Student: How can a binder suit a site that mixes charged side chains and exposed backbone with greasy leucine and phenylalanine? The target is a bacterial Pleckstrin homology domain-containing protein from Chloroflexota, and the design is a helical minibinder of 91 residues.

Target sequence: MVRHAPDLIFDKAGQLERVEAFCLPEETIRAVFNLKGGDADFIAILDKRVLFYGQVFTHSKKAMVTIPYRRIHALSSADESGLPLKRGPFASSKLTLHAGGDSFEFEFHGRERAAQAYRLIMEHWLEDLH

Starting binder: NKKEARRADLDRQLEILFEDAGVTYDWFVDDLADAKAYYELVMNEAKSKKEKKEGLAEVKRRVKKAIREFKRYLKSFNKRLKELLRERAAL

Structure prediction before any mutation:
Amino acid sequence: MVRHAPDLIFDKAGQLERVEAFCLPEETIRAVFNLKGGDADFIAILDKRVLFYGQVFTHSKKAMVTIPYRRIHALSSADESGLPLKRGPFASSKLTLHAGGDSFEFEFHGRERAAQAYRLIMEHWLEDLH
Amino acid sequence: NKKEARRADLDRQLEILFEDAGVTYDWFVDDLADAKAYYELVMNEAKSKKEKKEGLAEVKRRVKKAIREFKRYLKSFNKRLKELLRERAAL
Repeated sequence: MVRHAPDLIFDKAGQLERVEAFCLPEETIRAVFNLKGGDADFIAILDKRVLFYGQVFTHSKKAMVTIPYRRIHALSSADESGLPLKRGPFASSKLTLHAGGDSFEFEFHGRERAAQAYRLIMEHWLEDLH
Repeated sequence: NKKEARRADLDRQLEILFEDAGVTYDWFVDDLADAKAYYELVMNEAKSKKEKKEGLAEVKRRVKKAIREFKRYLKSFNKRLKELLRERAAL
């Protein structure tokens, strides 16, 4: 009964399948991104919440973490600074999600994927505020 | 029957495993291409010995990281492949 958006974005079929197992009936999957680094192995963007799988705290087991949009306080996209030479624009392949007094960092496979994730999260987050 | 259903499920899981391996390999190739592009940027644009040295060190870091990550992936891929093939053979 889980739904896929008509423009579903996903990187790995195995991760999509794992996300499907955690969905409630009538939820819509918008995207499942594999992550290069940060606090998770992959992040899923659903219509009602953000899901990610990772080791959130040092020495903890990996867990599937749910963040309903109402719990999000900020979403930031930091510059990729610290390199001696910069290649391109100031857009980043990293996003930081601030929720419930915690912050979570996600590094995507490229700036384009990070931008897609940012837009999808914002779309649902701003809708949920109303 | 149960055997046929399980075999079909294992074949589906094997197909996903190989598909995701292809995706992971493509990212490894992309990471190396990105490191090469950064090497060219350093060689063409660095203005000082310090800047060149730091840029080349970053190239090395990127290559080593990409290789390390792909080796880690191959280890997990081989383990999963063996598990699936063993279970399938036992049917």

Tutor: It has to replace the water that polar groups give up while covering the nonpolar ones. All structures and binding outcomes here are computed, with no measurements behind them.

Student: On the binder's first helix, Trp27 rests against the target's Asp11, Lys12, Asn34 and His109. Is W27L deleterious to binding?

Tutor: Yes, it is predicted to be severely deleterious. The mutant has no reliable docking position. Leucine probably cannot replace a broad, flat ring across these residues.

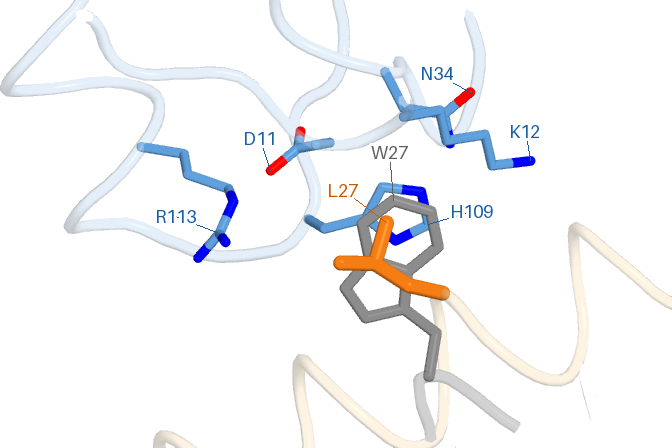
W27L beside target Asp11, Lys12, Asn34, His109 and Arg113, with the old side chain gray, the new one orange and target residues blue. In every panel, a dashed line is a polar contact in that particular model; the text counts only contacts that most of the models share.

Student: Binder Tyr38 touches target Leu85 and hydrogen-bonds to its backbone. Which binds more tightly, Y38F or the baseline, our best design so far?

Tutor: Neither; they look equivalent in the prediction, so the baseline stays. Phe38 loses the hydrogen bond and leans on target Lys86, suggesting that the hydroxyl is dispensable.

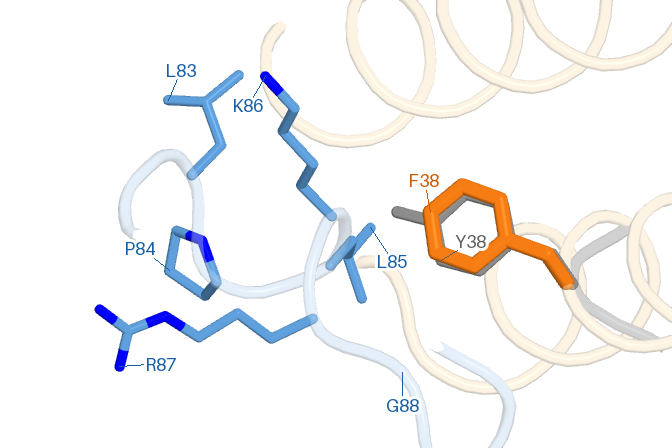
Y38F beside the target stretch from Leu83 to Gly88.

Student: Binder Asp11, Gln13 and Asp34 make no lasting contact with the target. How does a mutant with D11E, Q13R and D34A compare in affinity?

Tutor: Its predicted affinity closely matches the baseline, and it is set aside. Ala34 just grazes target Phe90 and the other two still make no steady contact, which may be why little changes.

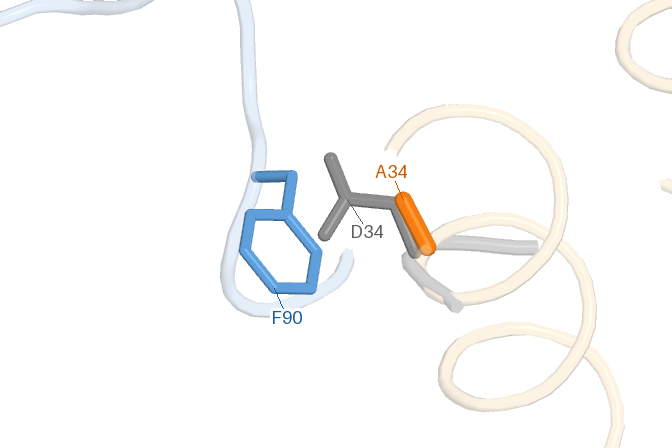
D34A beside target Phe90.

Student: Binder Ile16 sits against target Ala13. Ala46 in the binder's loop brushes target Leu85, which Glu51 on the second helix also contacts. Are I16L, A46M and E51Q together deleterious?

Tutor: Yes, predicted binding is far worse, and no dependable complex emerges. Altered branching at position 16 or extra bulk at 46 could spoil the fit, but no single substitution can be blamed.

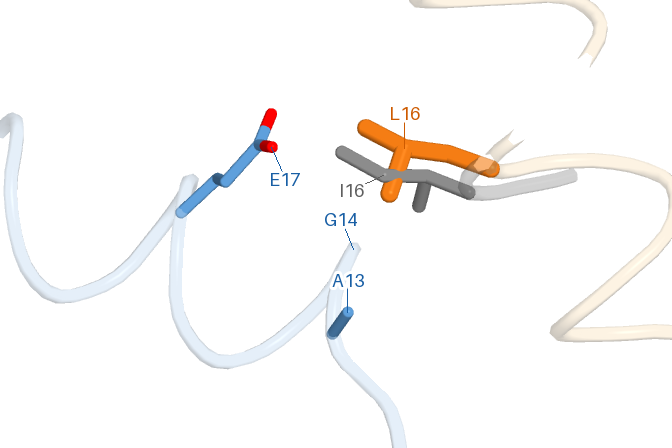
I16L beside target Ala13, Gly14 and Glu17.

Student: Binder Thr24 hydrogen-bonds to target Lys12. Which binds more tightly, T24Y or the baseline?

Tutor: The baseline, by a wide predicted margin. The mutant cannot be placed with confidence. Tyrosine keeps a hydroxyl, but carries it on a long ring that probably does not fit here.

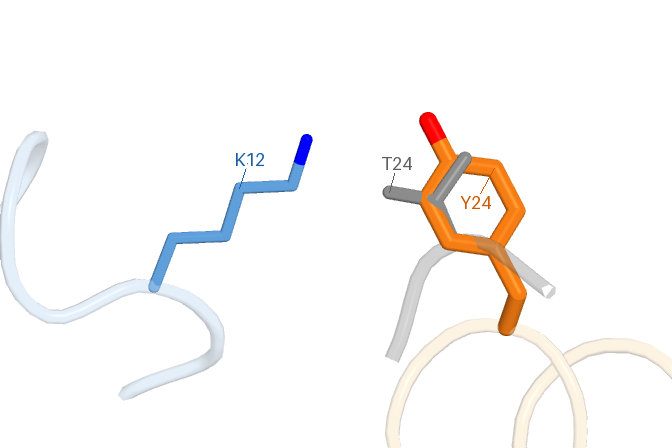
T24Y beside target Lys12.

Student: At that same contact with target Lys12, how does T24S compare?

Tutor: It outperforms the baseline in the prediction and takes its place. Ser24 keeps the hydrogen bond, while binder Val23, Asp34 and Tyr38 gain packing against target Lys12, Phe90 and Lys86, respectively. Dropping threonine's methyl group may let the helix settle more snugly.

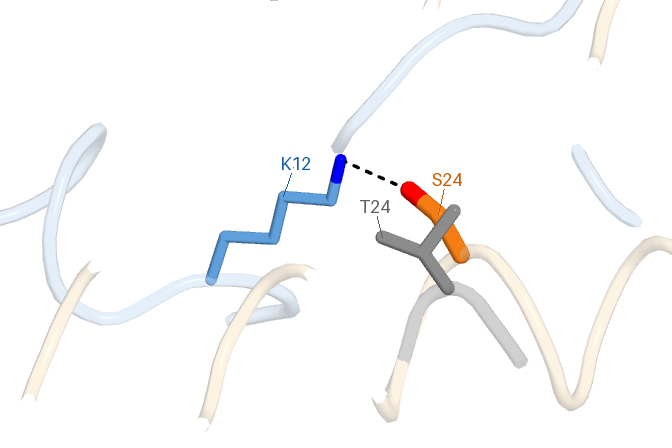
T24S beside target Lys12.

Student: Binder Ser24 now holds that bond to target Lys12. Is S24Q deleterious?

Tutor: Yes, strongly so in the model, which finds no convincing bound arrangement. Glutamine can form hydrogen bonds but, like tyrosine, seems too long for a spot that suits serine and threonine.

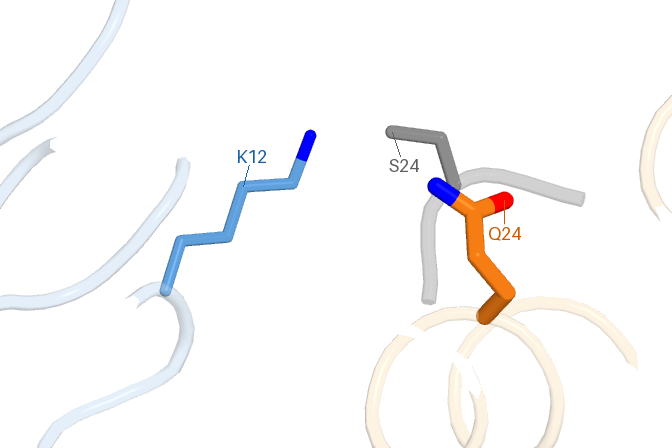
S24Q beside target Lys12.

Student: Binder Asp34 now touches target Phe90 and hydrogen-bonds to its backbone. Binder Leu41 grazes target Arg87, and binder Arg62 skims target Lys86, Arg87 and Gly88. Which binds more tightly, the baseline or a mutant with D34A, L41M and R62E?

Tutor: Neither is predicted to have the edge, so the baseline stands. Ala34 meets target Pro89, Met41 brushes target Leu85 and Glu62 lies against target Phe90, while binder Tyr38 loses its packing with target Lys86. The gains and losses may cancel.

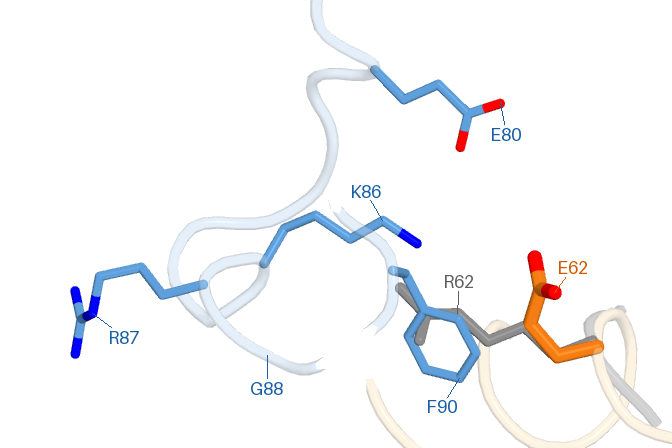
R62E beside target Glu80, Lys86, Arg87, Gly88 and Phe90.

Student: In this baseline, binder Trp27 contacts target Asp11, Asn34 and His109. How does W27F compare in affinity?

Tutor: It is predicted to bind better, and it joins T24S in the baseline. Phe27 keeps those contacts and adds target Arg113, and binder Glu51 picks up target Pro84. Given the leucine result, a flat aromatic face seems to matter, with the smaller ring perhaps fitting more neatly.

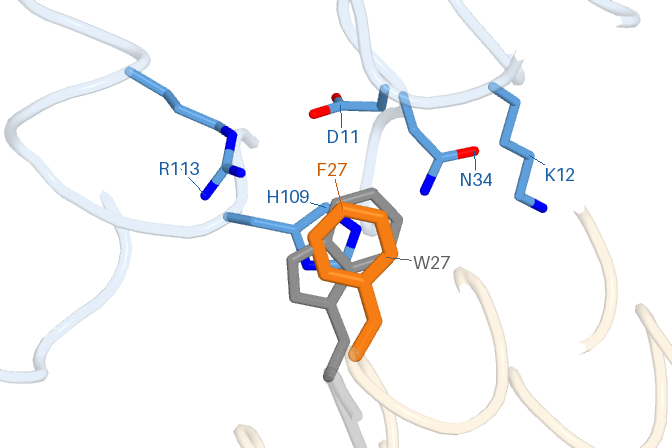
W27F beside target Asp11, Lys12, Asn34, His109 and Arg113.

Student: Is F27T, which replaces that ring against target Asp11, Asn34, His109 and Arg113, deleterious?

Tutor: Yes, the predicted loss is large, and the binder's placement becomes uncertain. Small, polar threonine probably leaves bare the surface that either aromatic residue covers.

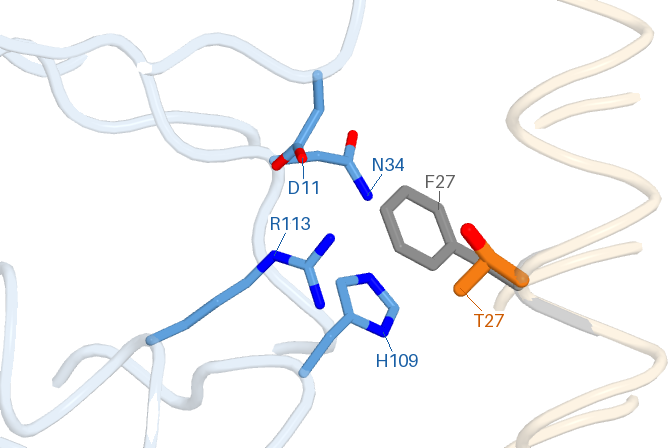
F27T laid onto the earlier design's pose, beside target Asp11, Asn34, His109 and Arg113.

Student: Binder Asp20 lies against target Lys12 and hydrogen-bonds to the backbone of target Ala13 and Gly14. Binder Asp34 touches target Phe90, and binder Tyr38 both contacts target Leu85 and bonds to its backbone. Which binds more tightly, a mutant with D20G, D34T and Y38D, or the baseline?

Tutor: The baseline is expected to, by far. The mutant yields no trustworthy complex. Glycine removes hydrogen-bond acceptors and tends to loosen helices, while Asp38 would put a charge beside a leucine. Any of the three substitutions could contribute.

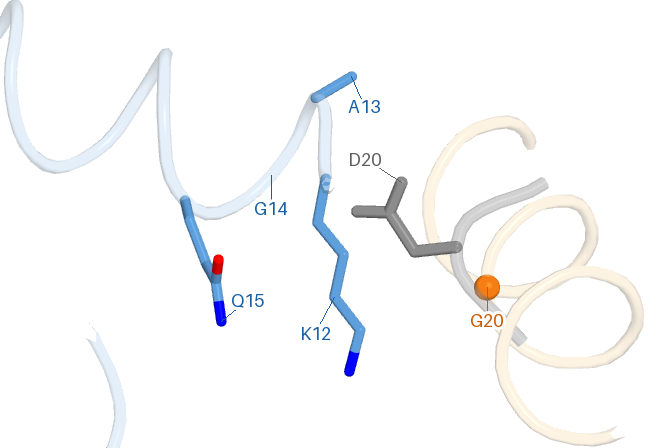
D20G laid onto the earlier design's pose, beside target Lys12, Ala13, Gly14 and Gln15.

Student: On the second helix, binder Glu58 touches target Leu83 and lies near target Glu80, another negative charge. How does E58D compare?

Tutor: Its computed affinity is about the same, so Glu58 stays. Asp58 only brushes target Lys86, and binder Glu51 loses target Pro84. Any relief from repulsion may be offset by lost packing.

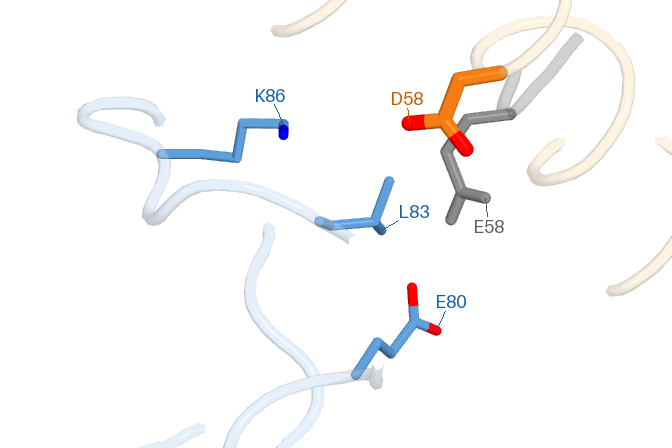
E58D beside target Glu80, Leu83 and Lys86.

Student: Early in the first helix, binder Arg12 forms a salt bridge with target Glu17. Is R12Q deleterious?

Tutor: Yes, predicted binding falls sharply. Gln12 makes no lasting contact, the binder shifts, and its Glu51 leaves target Pro84. The charge pair probably anchors this end of the helix in a way that shorter, neutral glutamine cannot.

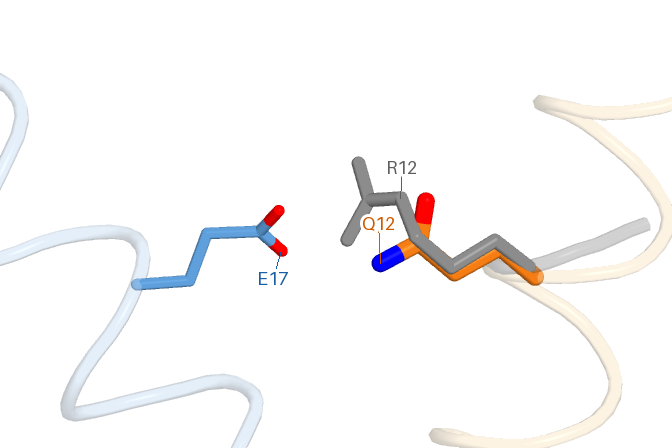
R12Q beside target Glu17.

Student: Binder Lys2 has no steady target partner, binder Asp34 touches target Phe90, and Glu69 on the second helix rests against target Lys36. Which binds more tightly, the baseline or a mutant with K2E, D34E and E69I?

Tutor: The mutant is predicted to, and all three substitutions enter the baseline. Glu2 remains unengaged, Glu34 and Ile69 keep the same partners, and binder Glu51 loses target Pro84. These contacts do not explain the gain. Glutamate favors helices more than aspartate does, which might help at 34, but no substitution can be credited alone.

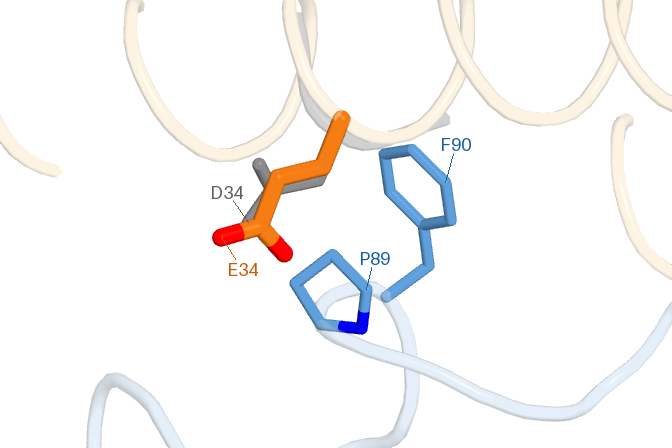
D34E beside target Pro89 and Phe90.

Student: Glu40, on the binder's first helix, has no persistent contact with the target. How does E40N compare?

Tutor: It closely matches the baseline in predicted affinity and is not kept. Asn40 finds no partner either, so this position probably matters little to the interface.

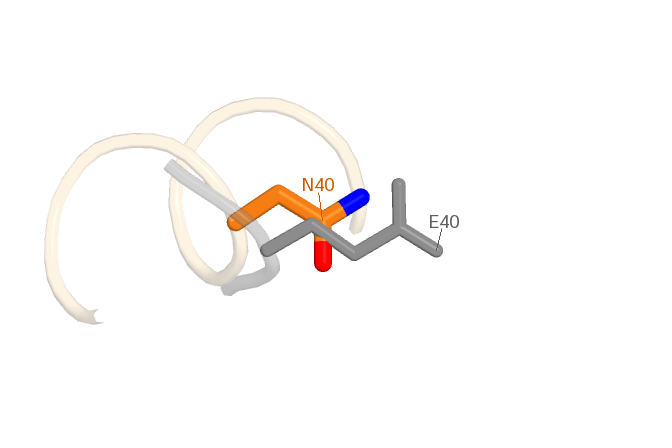
E40N, with no target residue near enough to be drawn.

Student: Binder Asp20 still touches target Lys12 and bonds to the backbone of target Ala13 and Gly14. Is D20L deleterious?

Tutor: Yes, it is predicted to be highly deleterious, leaving no well-defined binding mode. Leucine resembles aspartate in shape, but its side chain cannot accept hydrogen bonds, so the target's backbone NH groups would likely go unsatisfied. Losing those bonds may also have hurt the mutant containing D20G.

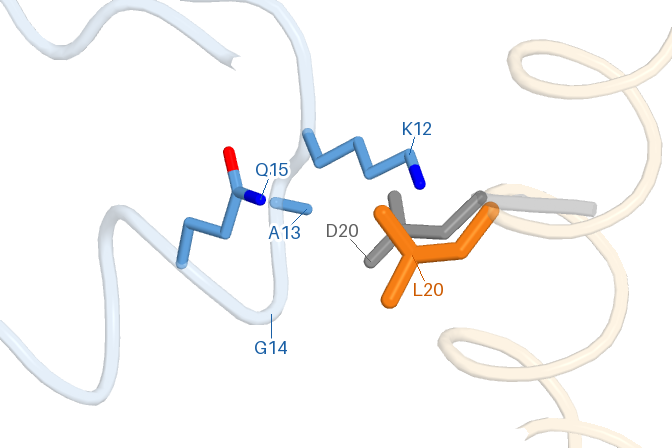
D20L laid onto the earlier design's pose, beside target Lys12, Ala13, Gly14 and Gln15.

Student: Which design comes out best overall?

Tutor: The one carrying K2E, T24S, W27F, D34E and E69I. It is predicted to bind far better than the start, with a confidently modelled interface.

Final binder: NEKEARRADLDRQLEILFEDAGVSYDFFVDDLAEAKAYYELVMNEAKSKKEKKEGLAEVKRRVKKAIRIFKRYLKSFNKRLKELLRERAAL

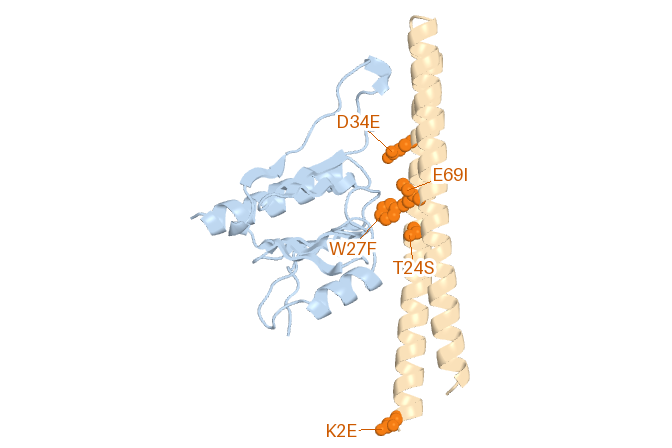
The whole final complex, with the target pale blue, the binder pale orange and side chains that differ from the start as orange spheres.

Student: What does this target want from a binder?

Tutor: The predictions favor a first helix with a positive arginine at 12 for target Glu17, an aspartate at 20 for the backbone of target Ala13 and Gly14, and a small hydroxyl side chain at 24, preferably serine, for target Lys12. At 27 they favor an aromatic ring, phenylalanine over tryptophan, against target Asp11, Asn34, His109 and Arg113.

Around that core, binder Asp31 and Lys65 form salt bridges with target Lys36 and Glu107, respectively, though no mutant tests them. Binder Glu34 and Ala37 cover target Phe90, while binder Tyr38, Leu41 and Glu51 gather around target Leu85. This nonpolar region appears more forgiving, accepting phenylalanine at 38.

The changes to avoid, by these predictions, are neutralizing position 12, trading the carboxylate at 20 for a greasy group, putting a long side chain at 24 and removing the ring at 27.